Client: The target is a PD-(D/E)XK endonuclease-like domain-containing protein from a Clostridiaceae bacterium.

Target sequence: MYLITASLLNSWRYLLESEYGNIKDFEKVLARVPTPTTKAIETGFAFEKWCEQNFEETKGGIFQMTAKKVVGNYLLYGRMDCVKAGVIYDYKYTKKYEPGKFLENAQTAMYLELLPEAKKVSYIITDKKDFSNLYREDYTREEIQPIMQTVNQFIAWINRNGYSMEKWVAM

Starting minibinder: MRRIPNFEDYDEVRVTIRKGGGIILKLTIRMPEVSEEVFRRLERRVRRVAERYEGADEIEIRVRVR

Co-folded model of the target and the binder:
Amino acid sequence: MYLITASLLNSWRYLLESEYGNIKDFEKVLARVPTPTTKAIETGFAFEKWCEQNFEETKGGIFQMTAKKVVGNYLLYGRMDCVKAGVIYDYKYTKKYEPGKFLENAQTAMYLELLPEAKKVSYIITDKKDFSNLYREDYTREEIQPIMQTVNQFIAWINRNGYSMEKWVAM
Amino acid sequence: MRRIPNFEDYDEVRVTIRKGGGIILKLTIRMPEVSEEVFRRLERRVRRVAERYEGADEIEIRVRVR
Repeated sequence: MYLITASLLNSWRYLLESEYGNIKDFEKVLARVPTPTTKAIETGFAFEKWCEQNFEETKGGIFQMTAKKVVGNYLLYGRMDCVKAGVIYDYKYTKKYEPGKFLENAQTAMYLELLPEAKKVSYIITDKKDFSNLYREDYTREEIQPIMQTVNQFIAWINRNGYSMEKWVAM
Repeated sequence: MRRIPNFEDYDEVRVTIRKGGGIILKLTIRMPEVSEEVFRRLERRVRRVAERYEGADEIEIRVRVR
């Protein structure tokens, strides 16, 4: 049974769709080579904590909720920053905010698959290290393409190119 | 004391992509100001994403300025 995450699927899409995609970088992702912590990653953690303490809308929600779902031979896994009243919240720091940035992110479909009662995913976004600029993107459940279509295409690509998911075997 | 803004006071963009009258994607964006440049960039991104959905036949983008 293989572990599948949105981060893995996003890395694969970047390889295929970006002119800057690099097969060697993707091979490191498949081998589960650790990614070094960056200043941007640290800012993201700080923003998450700040939202947890200061965003009244999510007060009393479930924070850092993990979820798993077995579909066929796959274990789908995700960690949600906050869940409250049928809404999955995700707090994002980005150096440059572009509206609609998360339209192509596998995370949205993954979260909605993992939590079938959820009606939407809400991204709370800042592009400043002092969190002074905030943006919001809400994605409703209606007809979002099921994540398993992406998973099946990914696995077909892995098999076709002779790669192994041995590092992603789950108990 | 730092306050999180009331998103209801922000400009709003609603994006709907349809296939045969059914909604296949619905997105609401809240941001301080929707400029002409921001709208054009969003429209290009939405059209590119809609090409991934076979049979997508309608894209609607509505802007509300507060």

Consultant: Every structure and every effect on binding here is a computational call, based on a model's assessment of the interface rather than on measurement.

Client: What does G22V do in the first round?

Consultant: It is computed to be about neutral. Neither glycine nor valine at this binder loop position keeps a steady contact with the target, so the added bulk apparently has little to act on. The starting design remains the parent sequence.

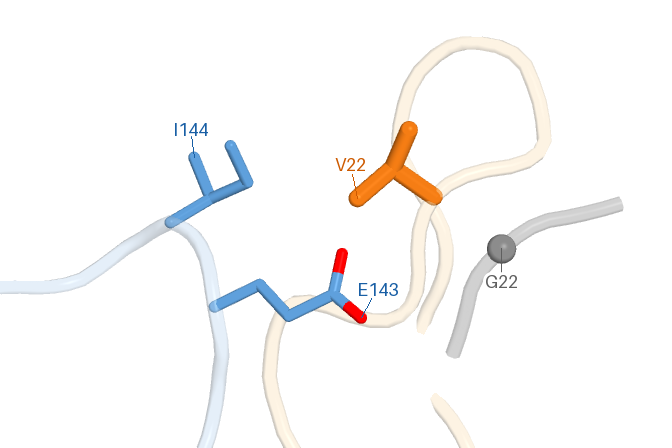
G22V near target E143 and I144, with the old side chain gray, the new one orange and target residues blue. In every panel, a dashed line is a polar contact in that particular model; some don't hold up in repeat predictions, and the text doesn't count them.

Client: What about I29H, in the binder's second strand?

Consultant: That is predicted to impair binding severely. I29 rests against target P99 and E137, whereas with histidine the model cannot place the binder reliably. A polar ring may be a poor substitute for a branched hydrocarbon here. The edit is dropped.

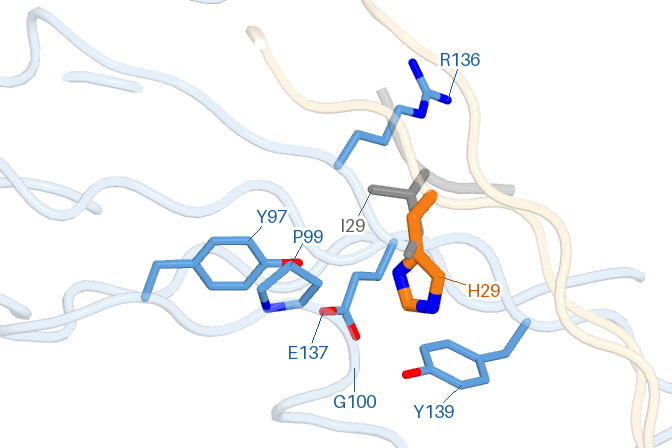
I29H with target residues including P99, E137 and Y139.

Client: And I24N together with R45Y?

Consultant: The pair is computed to be unfavorable and is not kept. Binder loop residue 24 only grazes the target either way. In the binder's helix, R45 lies against target G100 and K101 and hydrogen-bonds to the P99 backbone. Tyrosine keeps that packing, adds E104, and bonds to the K101 and E104 backbones instead. Losing a positive charge near acidic residues may matter, but neither edit is isolated.

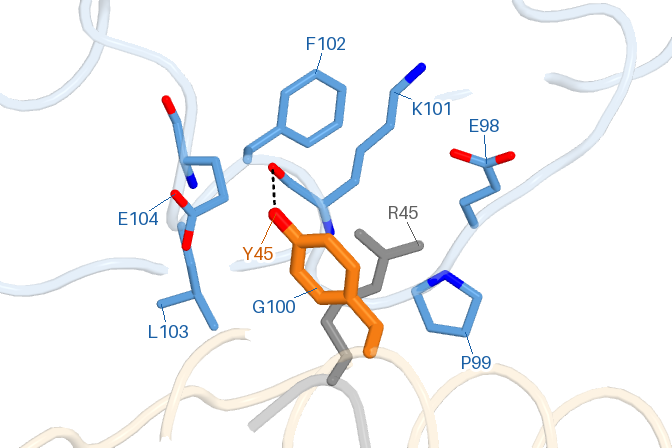
R45Y beside the target stretch from E98 to E104.

Client: How do K26R and A56V fare?

Consultant: Together they are predicted to improve binding, and both enter the parent sequence. In the binder's second strand, R26 preserves lysine's backbone hydrogen bond to target T140 and adds a salt bridge to E142. Binder loop residue 56 has no steady target contact before or after. Arginine's longer reach is a plausible explanation, though valine could contribute through the binder's fold.

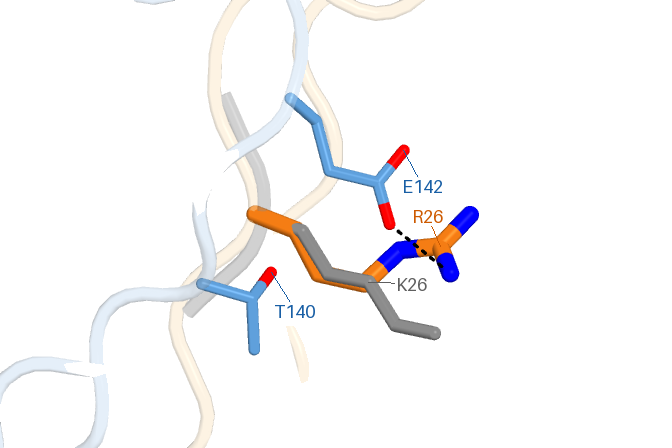
K26R with target T140 and E142.

Client: What happens with I24L?

Consultant: It is computed to be favorable and carries forward. The local contacts don't explain why: I24 leans on target E143 in this parent, while leucine only brushes it. Elsewhere, binder R41 and R45 gain hydrogen bonds to the backbones of target Y97 and P99, respectively, while binder I29 and M31 lose contact with P99. The benefit may come from a shift in how the binder sits.

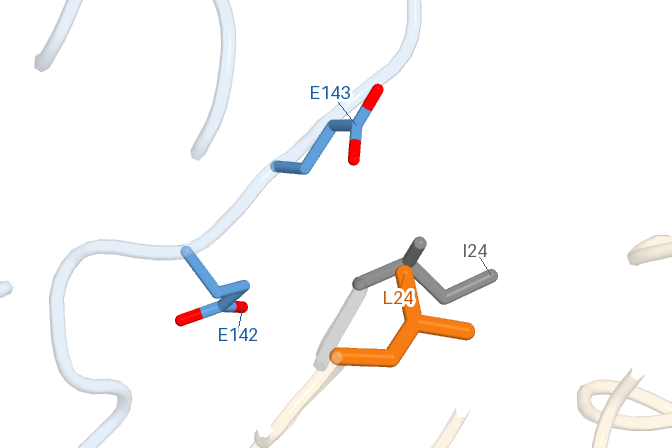
I24L with target E142 and E143.

Client: And L24P at the same position?

Consultant: Proline is predicted to improve binding and joins the parent sequence. It only skims target T140, R141 and E142, but other binder residues engage. I23 now lies against target E142 and forms a backbone hydrogen bond with E143, while I17 meets target I144. Proline restricts backbone motion, so it may hold this loop in a shape that fits the target.

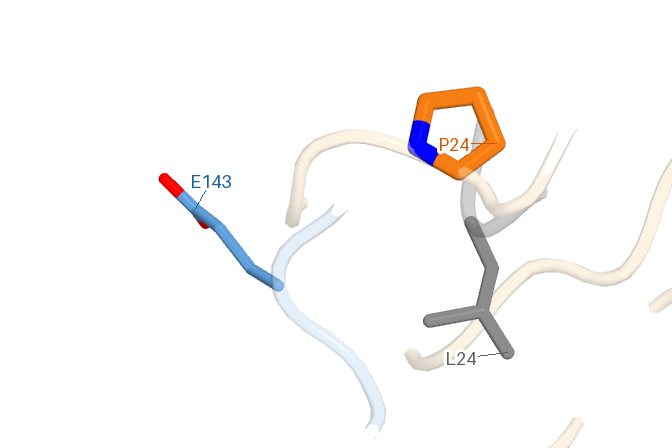
L24P near target E143.

Client: What does the next round show for R30Y?

Consultant: It is computed to be strongly unfavorable, so arginine stays. Either residue in this binder strand position makes a backbone hydrogen bond with target R136, and tyrosine also lies against that residue. Binder R45 loses its packing with target E104, but other contacts appear, so the size of the setback is unexplained.

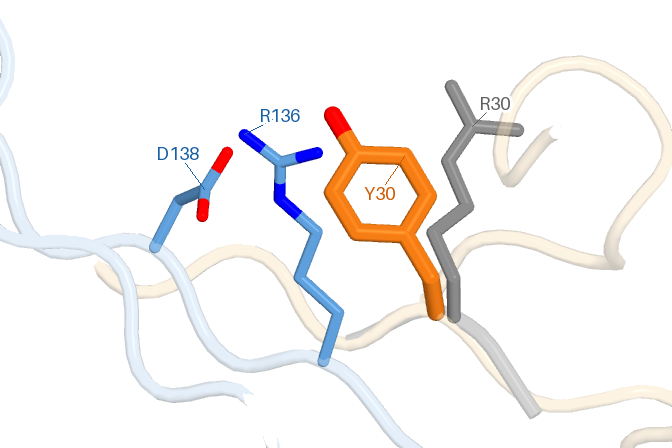
R30Y with target R136 and D138.

Client: What about I23T with L27F?

Consultant: A large impairment of binding is predicted, and neither is retained. Binder T23 loses isoleucine's hydrogen bonds to target E143 and only grazes E142. On the binder's second strand, L27 fits against target L103, E137 and Y139; phenylalanine trades E137 for G100. A smaller, polar loop residue and a bulkier strand residue could each disturb the fit.

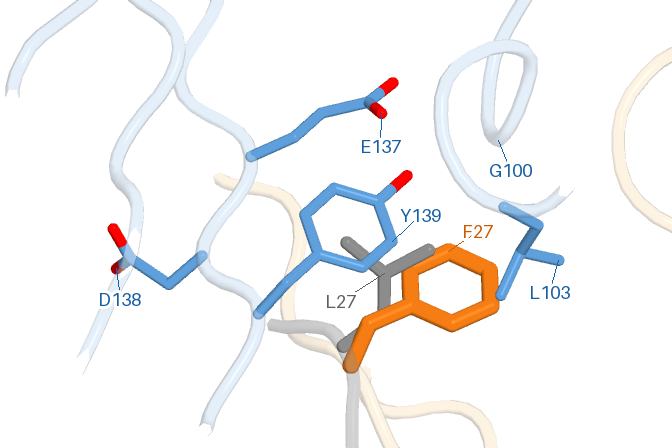
L27F with target residues including G100, L103, E137 and Y139.

Client: How about I17V and V46F?

Consultant: This combination is computed to be highly unfavorable and is set aside. In the binder's first strand, the shorter V17 no longer reaches target I144. In its helix, F46 presses against target L103, which valine hardly met. Binder I23 also loses its hydrogen bonds to target E143. The lost contacts may outweigh the new one, or the large ring may crowd the binder's core.

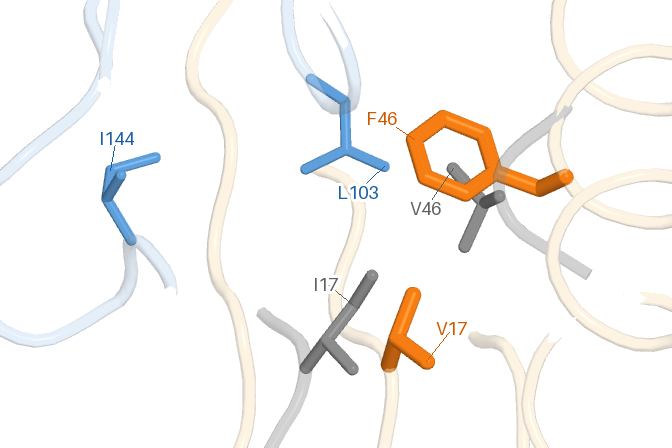
V46F and I17V with target L103 and I144.

Client: What does L25E do?

Consultant: It is predicted to impair binding sharply, so leucine stays. Binder L25, in the second strand, touches target L103 and E142. Glutamate keeps only E142, placing a negative charge beside another and probably leaving a hydrophobic patch uncovered. Binder I17 and I23 also lose their respective holds on target I144 and E143.

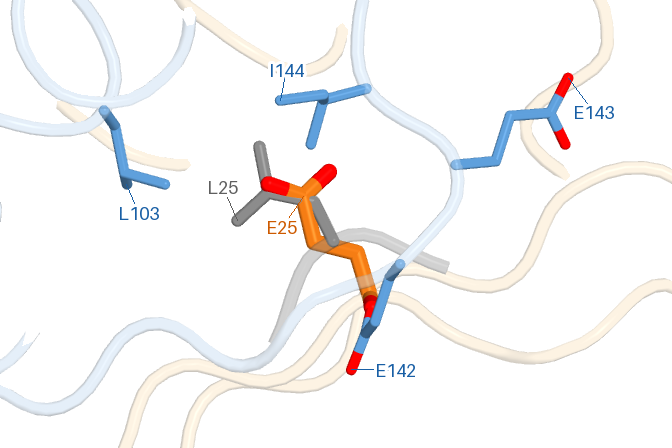
L25E with target L103, E142, E143 and I144.

Client: And I23Y paired with R48N?

Consultant: They are computed to be very unfavorable, and both are discarded. Binder Y23 merely brushes target E142 and E143, without isoleucine's hydrogen bonds. In the binder's helix, the short, neutral N48 cannot replace arginine's salt bridge to target E104. Either loss could account for the result.

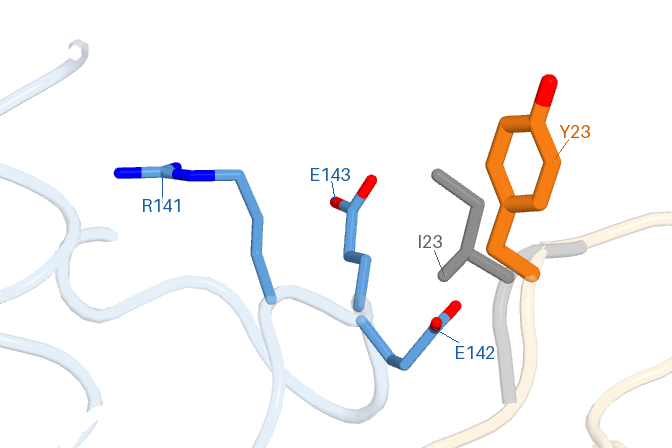
I23Y with target R141, E142 and E143.

Client: What comes of P24V with V56A?

Consultant: These are predicted to impair binding greatly, and the parent sequence stands. Binder V24, like proline, scarcely meets the target, and residue 56 still has no steady contact. However, the binder I17 contact with target I144 and the I23 hydrogen bonds to target E143 disappear. That fits the idea that proline shapes the loop, although reverting residue 56 may also contribute.

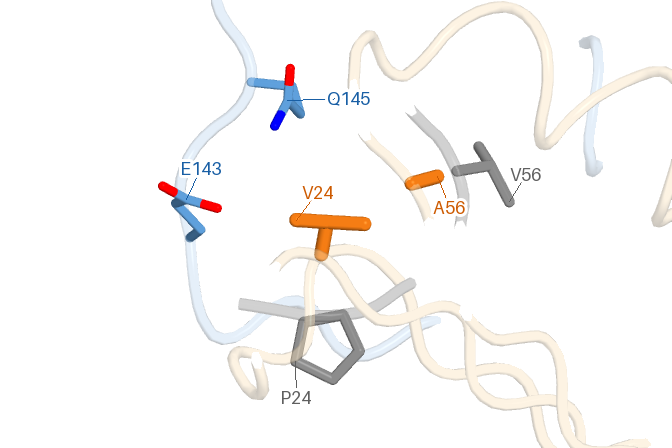
P24V and V56A with target E143 and Q145.

Client: What about I17F?

Consultant: Phenylalanine is computed to be strongly unfavorable and is not adopted. Despite its size, it loses the contact with target I144, and the backbone pairing of binder I23 with target E143 goes too. Valine also missed I144, which suggests that this position needs a particular shape as well as hydrophobicity.

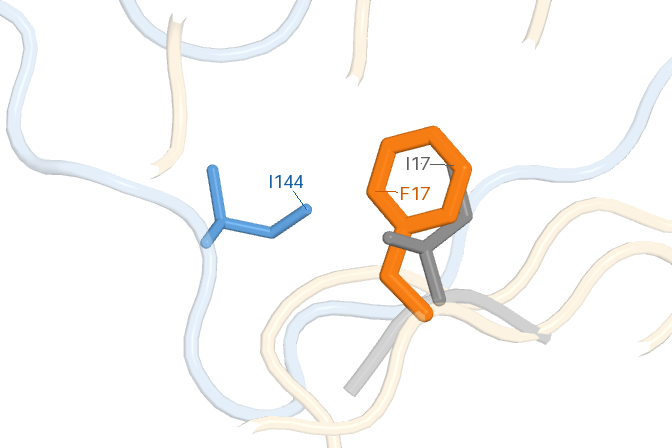
I17F near target I144.

Client: How do F7L and V46K turn out?

Consultant: The pair is predicted to impair binding severely and is left out. In the parent sequence, binder loop residue F7 nestles against target F55, L134 and R136, while V46 grazes target L103. After the edits, no dependable bound arrangement emerges. Shrinking an aromatic anchor or putting charge near a hydrophobic surface could be responsible.

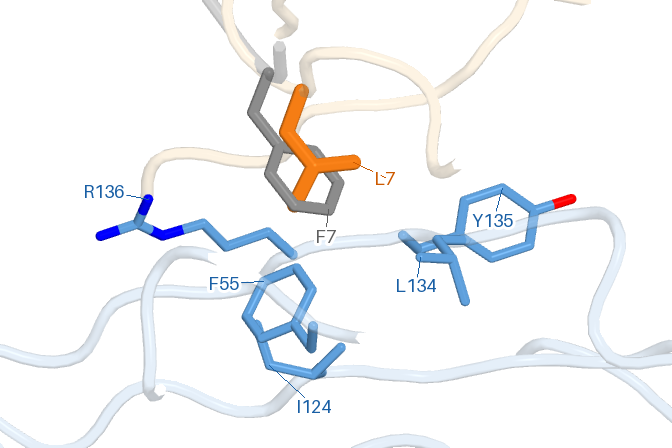
F7L with target residues including F55, L134 and R136.

Client: And V38M, in the binder's helix?

Consultant: It is computed to make little difference. Methionine keeps valine's contact with target P99 and extends to Y97. There seems to be room for a longer hydrophobic side chain but no clear reward, so valine remains.

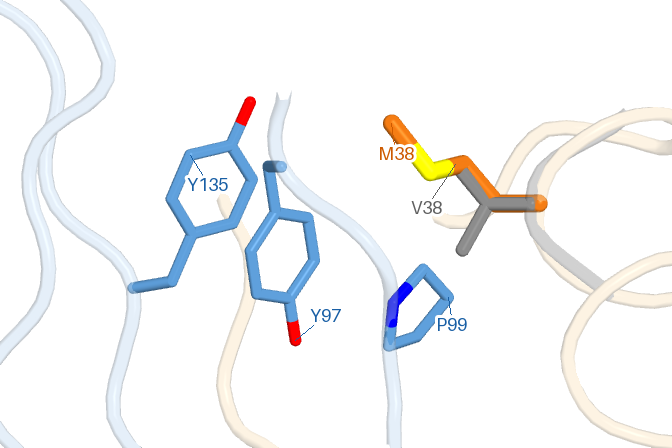
V38M with target Y97, P99 and Y135.

Client: What about L27I with M31W?

Consultant: Together they are computed to be highly unfavorable and are not kept. Binder I27 retains target L103 and Y139 but loses E137. Along the same strand, W31 keeps methionine's contacts with target Y97 and Y135 and adds P99. Binder I17 meanwhile loses target I144. Altered branching or added bulk may shift the strand, but their effects cannot be separated.

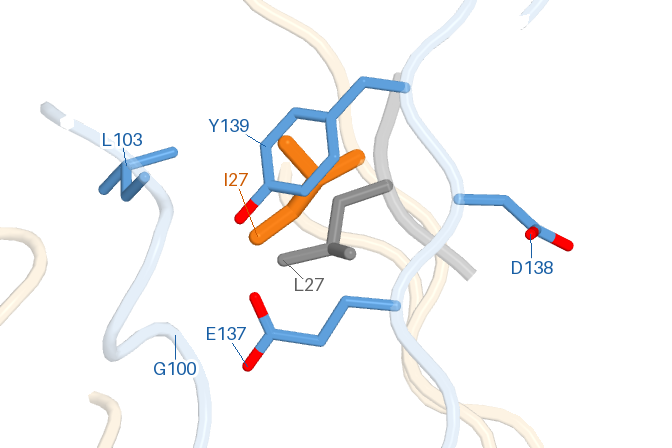
L27I with target residues including L103, E137 and Y139.

Client: Which design is best overall?

Consultant: The one from round six, carrying I24P, K26R and A56V relative to the start. It is predicted to improve binding greatly over the starting design, with a confidently modelled interface. The salt bridge from binder R26 to target E142 does not persist in this model.

Final sequence: MRRIPNFEDYDEVRVTIRKGGGIPLRLTIRMPEVSEEVFRRLERRVRRVAERYEGVDEIEIRVRVR

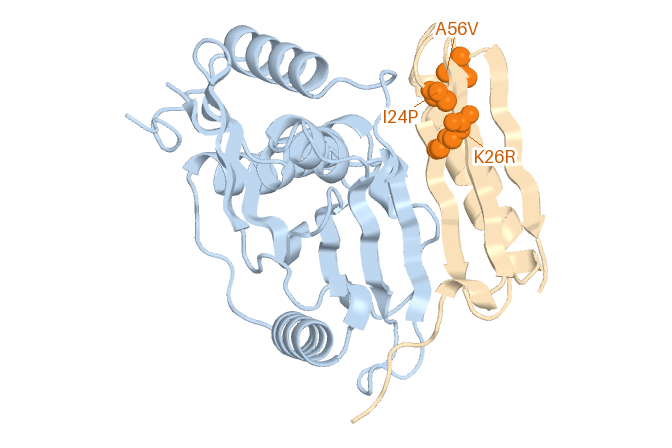
The final complex, with the target pale blue, the binder pale orange and side chains that differ from the start as orange spheres.

Client: So what does this target want from a binder?

Consultant: The predictions favor a strand whose backbone at binder positions 26, 28 and 30 pairs with target T140, D138 and R136. Aliphatic side chains lie between them: L25 and L27 cover target L103, and I29 meets E137. Proline at binder position 24 appears to help I23 engage target E143 and I17 reach I144.

The modelled interface also rests on hydrophobic binder residues I4 and F7 around target F55 and L134, and V38 and L42 against target P99. The binder's helix supplies positive charge through R45, R48 and R52 around target E104, though those arginines are never tested singly.

The predictions disfavor glutamate at binder position 25, histidine at 29, tyrosine at 30 and phenylalanine at 17. Replacing binder F7, I23 or L27 also looks risky, on evidence from paired edits only. Extra contact alone is a poor guide: the favored designs preserve the strand pairing, and the best also seats the adjoining loop against the target.